Interviewer: The target is a DUF4350 domain-containing protein: MAGTPARPLVPEKLPVAIRASETVEGLARLYRKADARDRAATALRSTTRTRLAPLVGVPVSQAHAPEALLPALSAHLRGDGQSLHALLFGPPPSDDAALVRLADHLDALEREVRRP

The starting nanobody, numbered sequentially like the target, is: QVQLVESGGGLVQAGGSLRLSCAASGRASRLVIVGWFRQAPGKERESVAAINQINGSTHYADSVKGRFTISRDNSKNTVYLQMNSLKPEDTAVYYCAATEGFRKEVLPSDRYWGQGTQVTVSS

Backbone model:
Amino acid sequence: MAGTPARPLVPEKLPVAIRASETVEGLARLYRKADARDRAATALRSTTRTRLAPLVGVPVSQAHAPEALLPALSAHLRGDGQSLHALLFGPPPSDDAALVRLADHLDALEREVRRP
Amino acid sequence: QVQLVESGGGLVQAGGSLRLSCAASGRASRLVIVGWFRQAPGKERESVAAINQINGSTHYADSVKGRFTISRDNSKNTVYLQMNSLKPEDTAVYYCAATEGFRKEVLPSDRYWGQGTQVTVSS
Repeated sequence: MAGTPARPLVPEKLPVAIRASETVEGLARLYRKADARDRAATALRSTTRTRLAPLVGVPVSQAHAPEALLPALSAHLRGDGQSLHALLFGPPPSDDAALVRLADHLDALEREVRRP
Repeated sequence: QVQLVESGGGLVQAGGSLRLSCAASGRASRLVIVGWFRQAPGKERESVAAINQINGSTHYADSVKGRFTISRDNSKNTVYLQMNSLKPEDTAVYYCAATEGFRKEVLPSDRYWGQGTQVTVSS
């Protein structure tokens, strides 16, 4: 009778492939989710930079250069350049809630730039 | 719309500590700056501390530097003010305030305000 517990379980003797397969699949799902989030953030930032550039007199070809876009945005808003750098060129969001905040802040920035 | 609700005020003896909380609800993910103001009877409302939601930077009034610490728990949309070494001069109604704007100058009417929480420091 299998003594259940004593991990006869044997999980050490179990085919490593079974446990390894489960671990690899789990890691792959986590990686794909994080990768999709990073790509979404990159796309949101890129789209926002492209929309902002003409509003502040920056050629679209320079929309993705911080040294071109940020001074123009900061002058237009009379605002904090470090916040703008972090928002438009900062690291990818660490979780889904951070992605939502990023999207909302990008949207708010665009609205504020469009105000006279 | 955003609603701000303060908590954590009360009566404390000089030298003591309190921690204030400001819970944001509604479209809280839009907030750029969250901070604290205070107003003692007969005095003008004054800025106490603020935290930038985008880059995490903080600012403090000179009168509270070294004694007060502002912090945030992003998962709870809550900002805290840890108040240590309290003095009778810190007695005031403390208001949480927040803005969605990126400009340095923000009119008081452009901020969201909580209802305030009383802090009383007895000697």

Designer: All structures and effects here are computed predictions, untested by experiment.

Interviewer: What does Ser29Phe/Phe102Asp do to the binder?

Designer: Ser29 in CDR1 touches target Arg101 and hydrogen-bonds to Asp104 and, through its backbone, His105. Binder Phe102 in CDR3 lies against target Leu87, His105, Ala108 and Leu109, its backbone bonding to Glu112. The pair is predicted to weaken binding greatly, leaving no reliable pose. Burying a charge among leucines is probably costly, though either mutation could contribute.

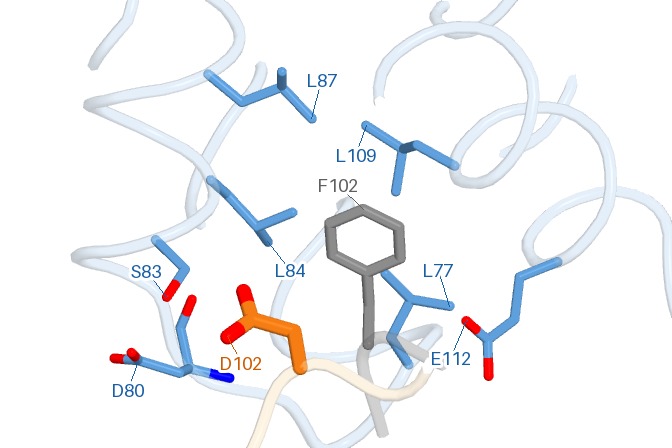
Phe102Asp overlaid on the earlier pose, with the old side chain gray, the new one orange, and target residues including Leu87 and Leu109 blue. Dashes in these pictures mark polar contacts in a single prediction; the text follows the consensus of the predictions, so the two can differ.

Interviewer: What about Arg30Lys in CDR1?

Designer: Arg30 rests against target Asp104, near the similarly positive target Arg111. Predicted binding is essentially unchanged, so the starting design remains the current lead. Lysine only grazes target Asp104 and His105, suggesting that arginine's closer fit is dispensable.

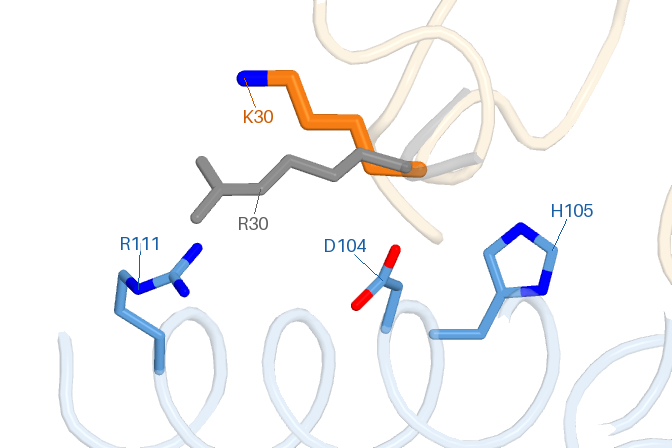
Arg30Lys beside target Asp104, His105 and Arg111.

Interviewer: And Leu31Tyr/Asn55Tyr?

Designer: Leu31 in CDR1 hydrogen-bonds through its backbone to target His105, while Asn55 in CDR2 brushes target Gln82, Ser83 and Ala86. The mutant is predicted to bind about as well as the current lead and is not kept. The backbone bond survives, and Tyr55 leans on those neighbours, hydrogen-bonding to Gln82. Extra contacts need not bring a net benefit.

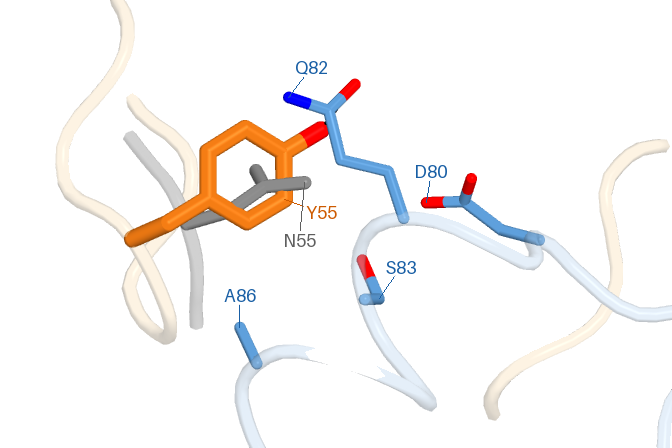
Asn55Tyr with target Gln82, Ser83 and Ala86.

Interviewer: How does Phe102Tyr fare?

Designer: This adds a hydroxyl to the ring lying against target Leu87, His105, Ala108 and Leu109. Predicted binding holds level, and phenylalanine stays. Tyrosine reaches target Leu84 and hydrogen-bonds to His105, but binder Leu31 loses its own bond to that histidine, so gains and losses may cancel.

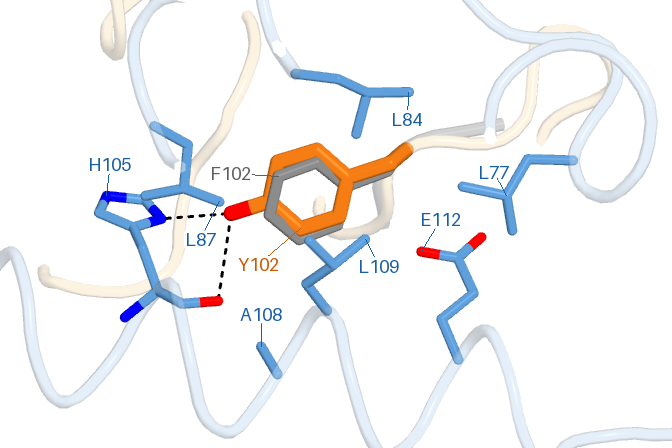
Phe102Tyr among target Leu84, Leu87, His105 and Leu109.

Interviewer: What happens with Asn55Trp?

Designer: Asn55 has only glancing contact with target Gln82, Ser83 and Ala86. Tryptophan there is predicted to weaken binding. It settles against Gln82 and Ala86 without the hydrogen bond tyrosine makes, so its bulk may be poorly compensated on this fairly polar patch.

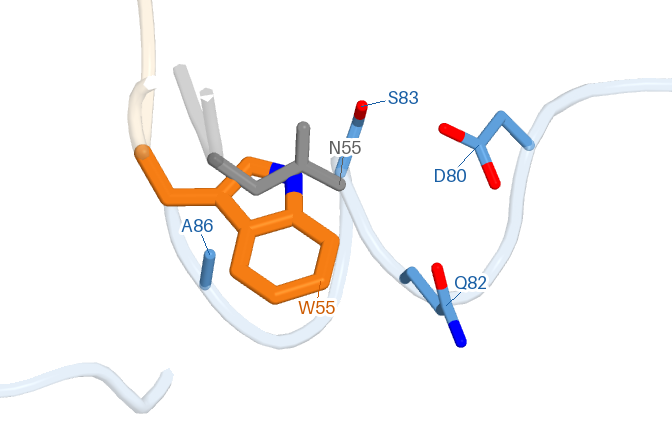
Asn55Trp near target Gln82, Ser83 and Ala86.

Interviewer: What about Ile54Val/Arg103Val?

Designer: Ile54 in CDR2 contacts target Ala86, Leu87 and His105. Binder Arg103 in CDR3 touches target Leu77 and forms a salt bridge with Glu112. Together, the mutations are predicted to weaken binding. Val54 keeps its neighbours and adds target Ser83, whereas Val103 merely touches Glu112. The lost charge pairing is the likelier cause, though this mutant cannot separate the two changes.

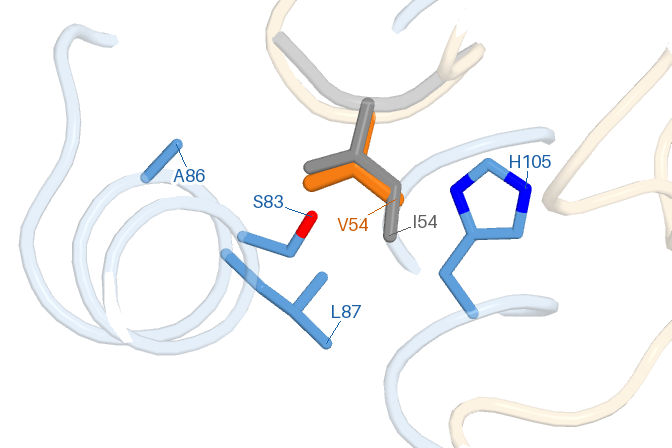
Ile54Val with target Ser83, Ala86, Leu87 and His105.

Interviewer: And Ser29Leu/Asn52Asp?

Designer: Ser29 hydrogen-bonds to target Asp104, and Asn52 in CDR2 to target Ser83. Weaker binding is predicted. Asp52 preserves its bond, but Leu29, while still touching target Arg101 and Asp104, has no hydroxyl to offer the carboxylate. That loss plausibly contributes.

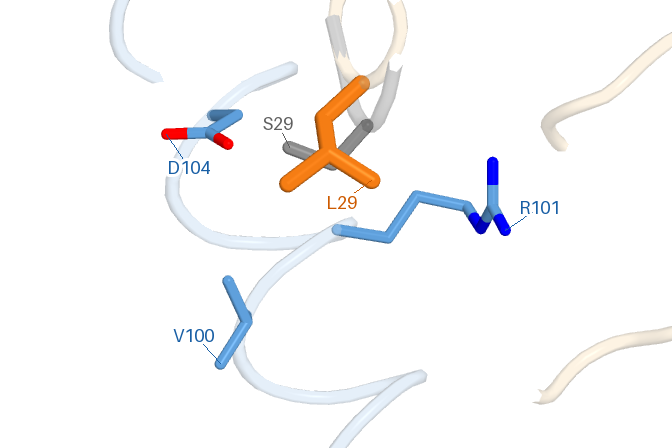
Ser29Leu beside target Val100, Arg101 and Asp104.

Interviewer: What comes of Arg30Lys/Leu31Gly?

Designer: Arg30 contacts target Asp104, and Leu31's backbone bonds to target His105. This combination is predicted to weaken binding. Lys30 gains a salt bridge with Asp104 and Gly31 keeps the backbone bond, yet binder Ser29 loses its bonds to both target residues. Since Arg30Lys alone is neutral, I suspect glycine loosens the loop.

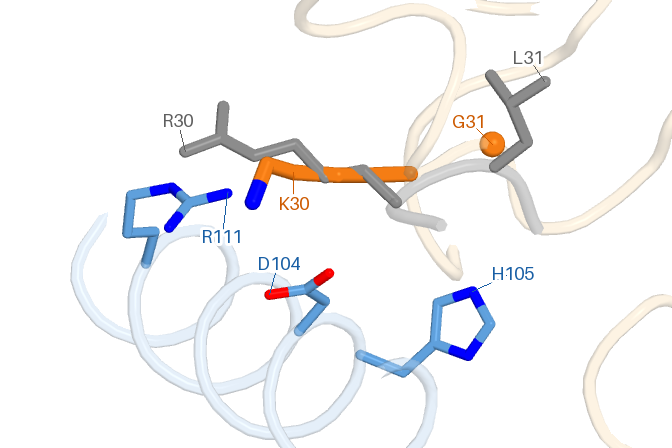
Arg30Lys/Leu31Gly with target Asp104, His105 and Arg111.

Interviewer: How about Glu100Gln/Phe102Ser?

Designer: Glu100 in CDR3 skims target Ala108 and Glu112, while Phe102 covers the patch around target Leu87 and Leu109. Binding is predicted to weaken sharply, and no dependable pose emerges. Serine is probably too small and polar for that hydrophobic surface, although Glu100Gln may share the blame.

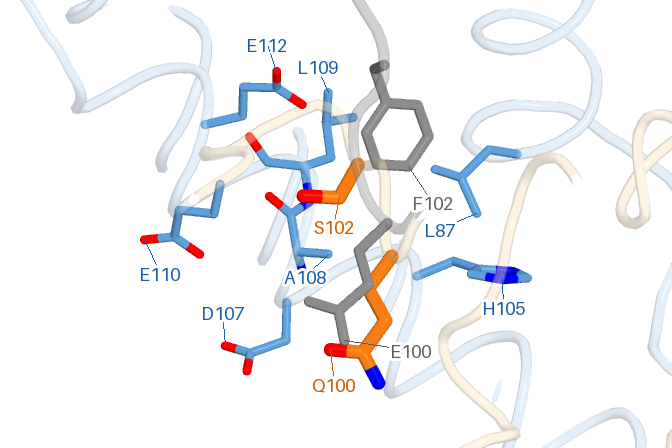
Glu100Gln/Phe102Ser overlaid on the earlier pose, near target Leu87, Ala108, Leu109 and Glu112.

Interviewer: And Arg30Ile/Leu31Trp?

Designer: Arg30 lies on target Asp104, and Leu31 has its backbone bond to target His105. Here binding is predicted to weaken. Trp31 retains that bond, but Ile30 makes no lasting contact. Binder Arg27 picks up a salt bridge with target Asp104, apparently without making up the difference. Either mutation could be responsible.

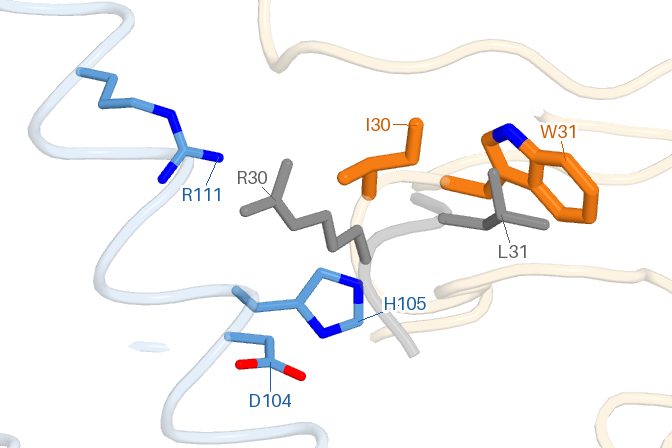
Arg30Ile/Leu31Trp beside target Asp104, His105 and Arg111.

Interviewer: What does Leu31Met/Ile54Met do?

Designer: Both original residues meet target His105, Leu31 through its backbone, and Ile54 also touches target Ala86 and Leu87. The methionines are predicted to weaken binding severely. No trustworthy pose remains, so contacts cannot explain it. Flexible, unbranched chains might hold the loops in shape less well.

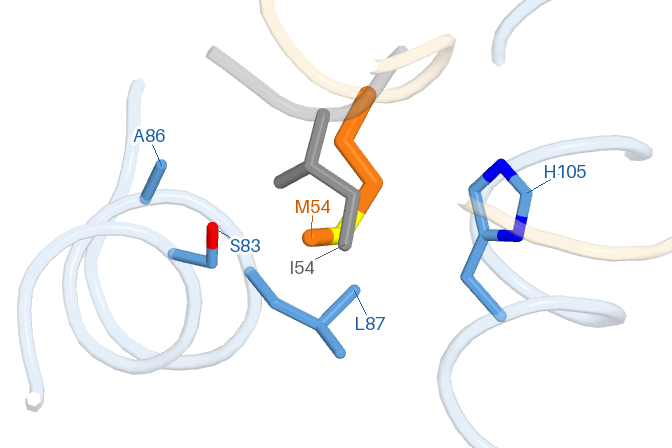
Ile54Met with target Ser83, Ala86, Leu87 and His105.

Interviewer: What about Glu100Val/Gly101Pro in CDR3?

Designer: Both residues brush target Glu112, and Glu100 also grazes target Ala108. The prediction is weaker binding. Neither replacement keeps a stable contact, and binder Lys104 stops resting on target Gly79. Proline may restrict the backbone just before binder Phe102, though its effect cannot be separated from the valine's.

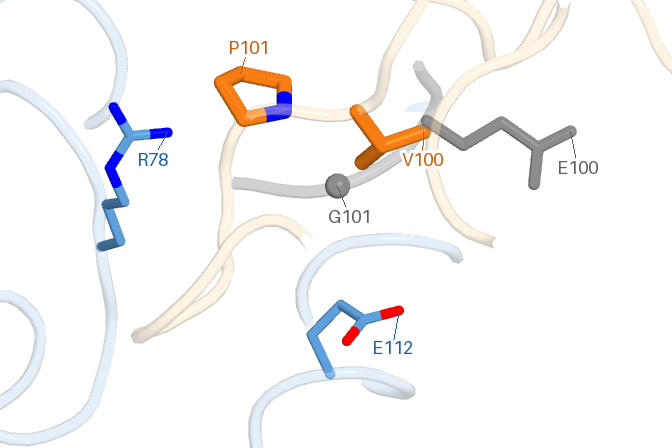
Glu100Val/Gly101Pro near target Arg78 and Glu112.

Interviewer: And Ile54Val on its own?

Designer: This trims one carbon from the side chain touching target Ala86, Leu87 and His105. It is predicted to strengthen binding, and this mutant becomes the current lead. Valine keeps the same neighbours, while binder Phe102 now reaches target Leu84, so the smaller residue may let the surfaces settle together. It also points to Arg103Val as the harmful half of the earlier pair.

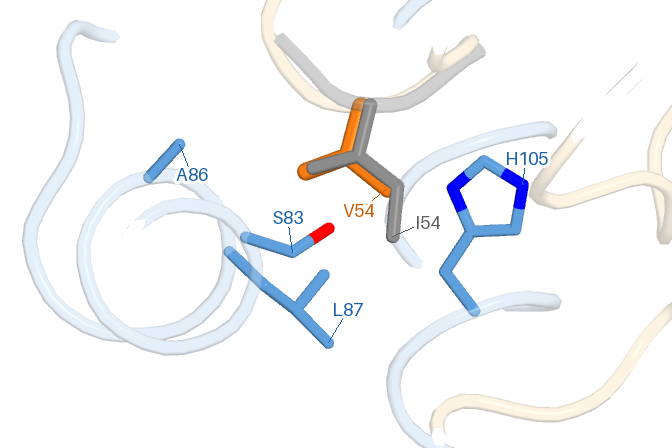
Ile54Val among target Ser83, Ala86, Leu87 and His105.

Interviewer: With Val54 in place, how does Ile33Thr/Asn55Asp fare?

Designer: Ile33 in CDR1 has no persistent target contact, and Asn55 lightly meets target Gln82, Ser83 and Ala86. Stronger binding is predicted, so both mutations join the current lead. Thr33 still makes no regular contact. Asp55 rests on Ser83 but sits near the negative target Asp80, and binder Asn52 loses its bond to Ser83. These contacts do not explain the gain, and neither mutation can be credited alone.

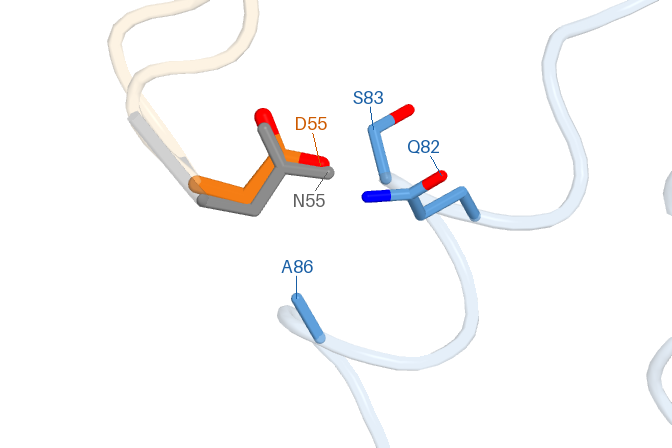
Asn55Asp beside target Gln82, Ser83 and Ala86.

Interviewer: What happens with Glu100Phe?

Designer: In the current lead, binder Glu100 just grazes target Ala108 and Arg111. The swap is predicted to weaken binding. The ring scarcely reaches Ala108, while binder Ser29 loses its contact with target Arg101 and its backbone bond to His105. The added bulk seems to find no pocket and may disturb CDR1.

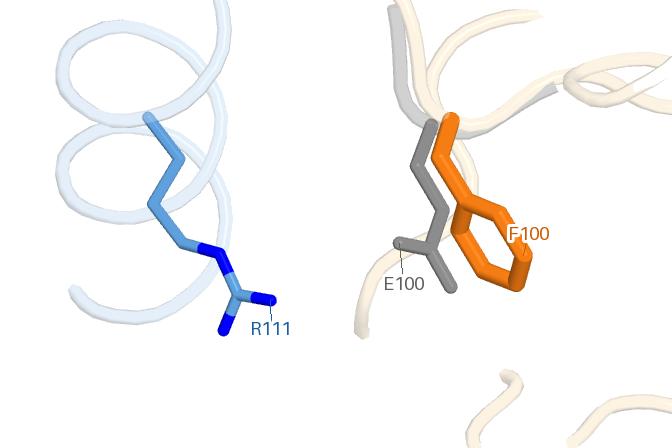
Glu100Phe near target Arg111.

Interviewer: And Ser29Leu by itself?

Designer: Ser29 touches target Arg101 and hydrogen-bonds to Asp104, with its backbone bonded to His105. Leucine is predicted to weaken binding markedly. It lies against Arg101 and Asp104 and keeps the backbone bond, but the side-chain hydrogen bond disappears. Elsewhere, binder Arg30 gains a salt bridge with target Asp107, while binder Asp110 nears the like-charged target Glu112. As in the earlier pair, this site appears to prefer a small hydrogen-bond donor.

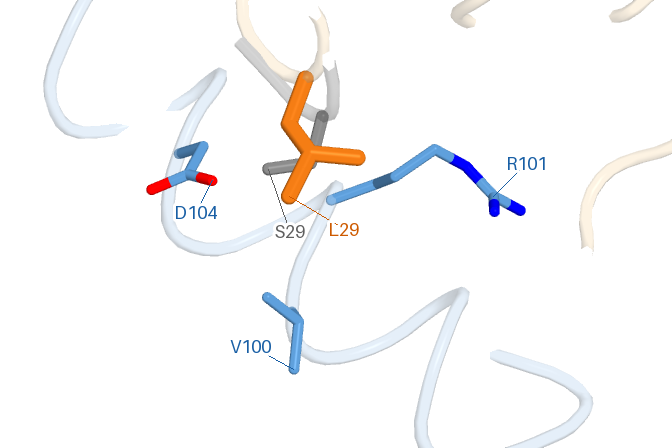
Ser29Leu with target Val100, Arg101 and Asp104.

Interviewer: What about Asn52Ser/Phe102Leu?

Designer: Asn52 now only brushes target Asp80 and Ser83. Phe102 sits among target Leu84, Leu87, His105, Ala108 and Leu109, its backbone bonding to Glu112. The pair is predicted to strengthen binding and is carried into the current lead. Ser52 hardly reaches Ser83. Leu102 keeps Leu87, Ala108 and Leu109, and its backbone now pairs with that of target Gln82. Binder Thr33 and Asp55 gain hydrogen bonds to Gln82 and Ser83 respectively, though binder Ser29 and Lys104 lose backbone bonds to target His105 and Arg78. A smaller hydrophobic anchor may seat the binder better against the Gln82 loop, but Asn52Ser could also contribute.

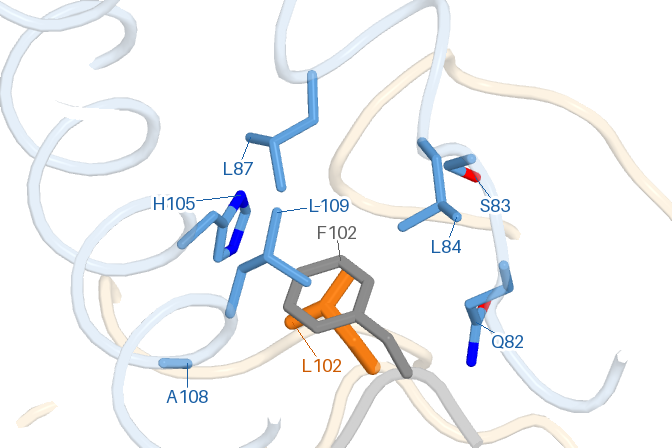
Phe102Leu among target Gln82, Leu87, Ala108 and Leu109.

Interviewer: How does Leu31Gly fare alone?

Designer: Leu31 still bonds through its backbone to target His105. Removing its side chain is predicted to weaken binding greatly. Glycine only skims His105, the binder shifts position, and its Ser29 and Thr33 lose their bonds to target Asp104 and Gln82. New contacts at binder Asp55 and Leu102 do not compensate. Because tyrosine was tolerated here in an earlier pair, I infer that a substantial side chain helps brace CDR1.

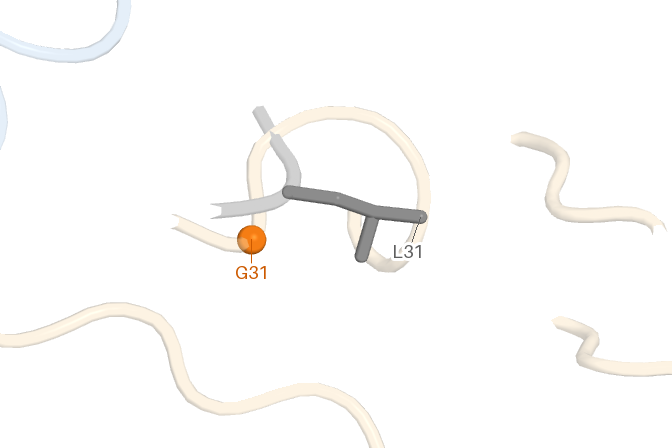
Leu31Gly, with no target residue near enough to be drawn.

Interviewer: Which design comes out best overall?

Designer: The one carrying Ile33Thr/Asn52Ser/Ile54Val/Asn55Asp/Phe102Leu. It is predicted to bind far more strongly than the start, with a confidently modelled interface.

Its sequence is: QVQLVESGGGLVQAGGSLRLSCAASGRASRLVTVGWFRQAPGKERESVAAISQVDGSTHYADSVKGRFTISRDNSKNTVYLQMNSLKPEDTAVYYCAATEGLRKEVLPSDRYWGQGTQVTVSS

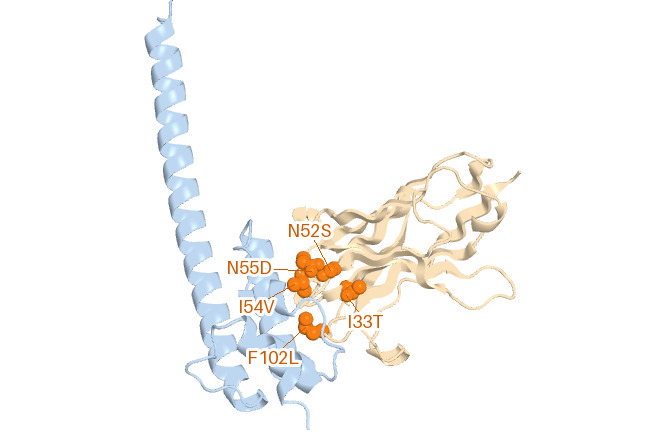
The final complex, with the target pale blue, the binder pale orange and the mutated side chains as orange spheres.

Interviewer: What does this target want from a binder?

Designer: The predictions favor a hydrophobic anchor at binder position 102, against target Leu87, Ala108 and Leu109. Leucine serves in the best design, alongside binder Ser52, and phenylalanine or tyrosine also fits. At position 54, compact valine is preferred against target Ala86, Leu87 and His105.

Polar contacts surround that core. The favored design keeps Ser29 bonded to target Asp104, Leu31's backbone bonded to target His105, and Arg103 paired with target Glu112. Binder Thr33 and Asp55 hydrogen-bond to target Gln82 and Ser83, while CDR3 positions 102 to 105 hold the target loop around Asp80 and Gln82, largely through backbone bonds.

The predictions argue against a large hydrophobic residue at binder position 29, glycine at 31, tryptophan at 55, phenylalanine at 100 and losing the charge at 103. Small polar or charged residues at 102, methionines at 31 and 54, and proline at 101 also look unfavorable, although that evidence comes only from paired mutations.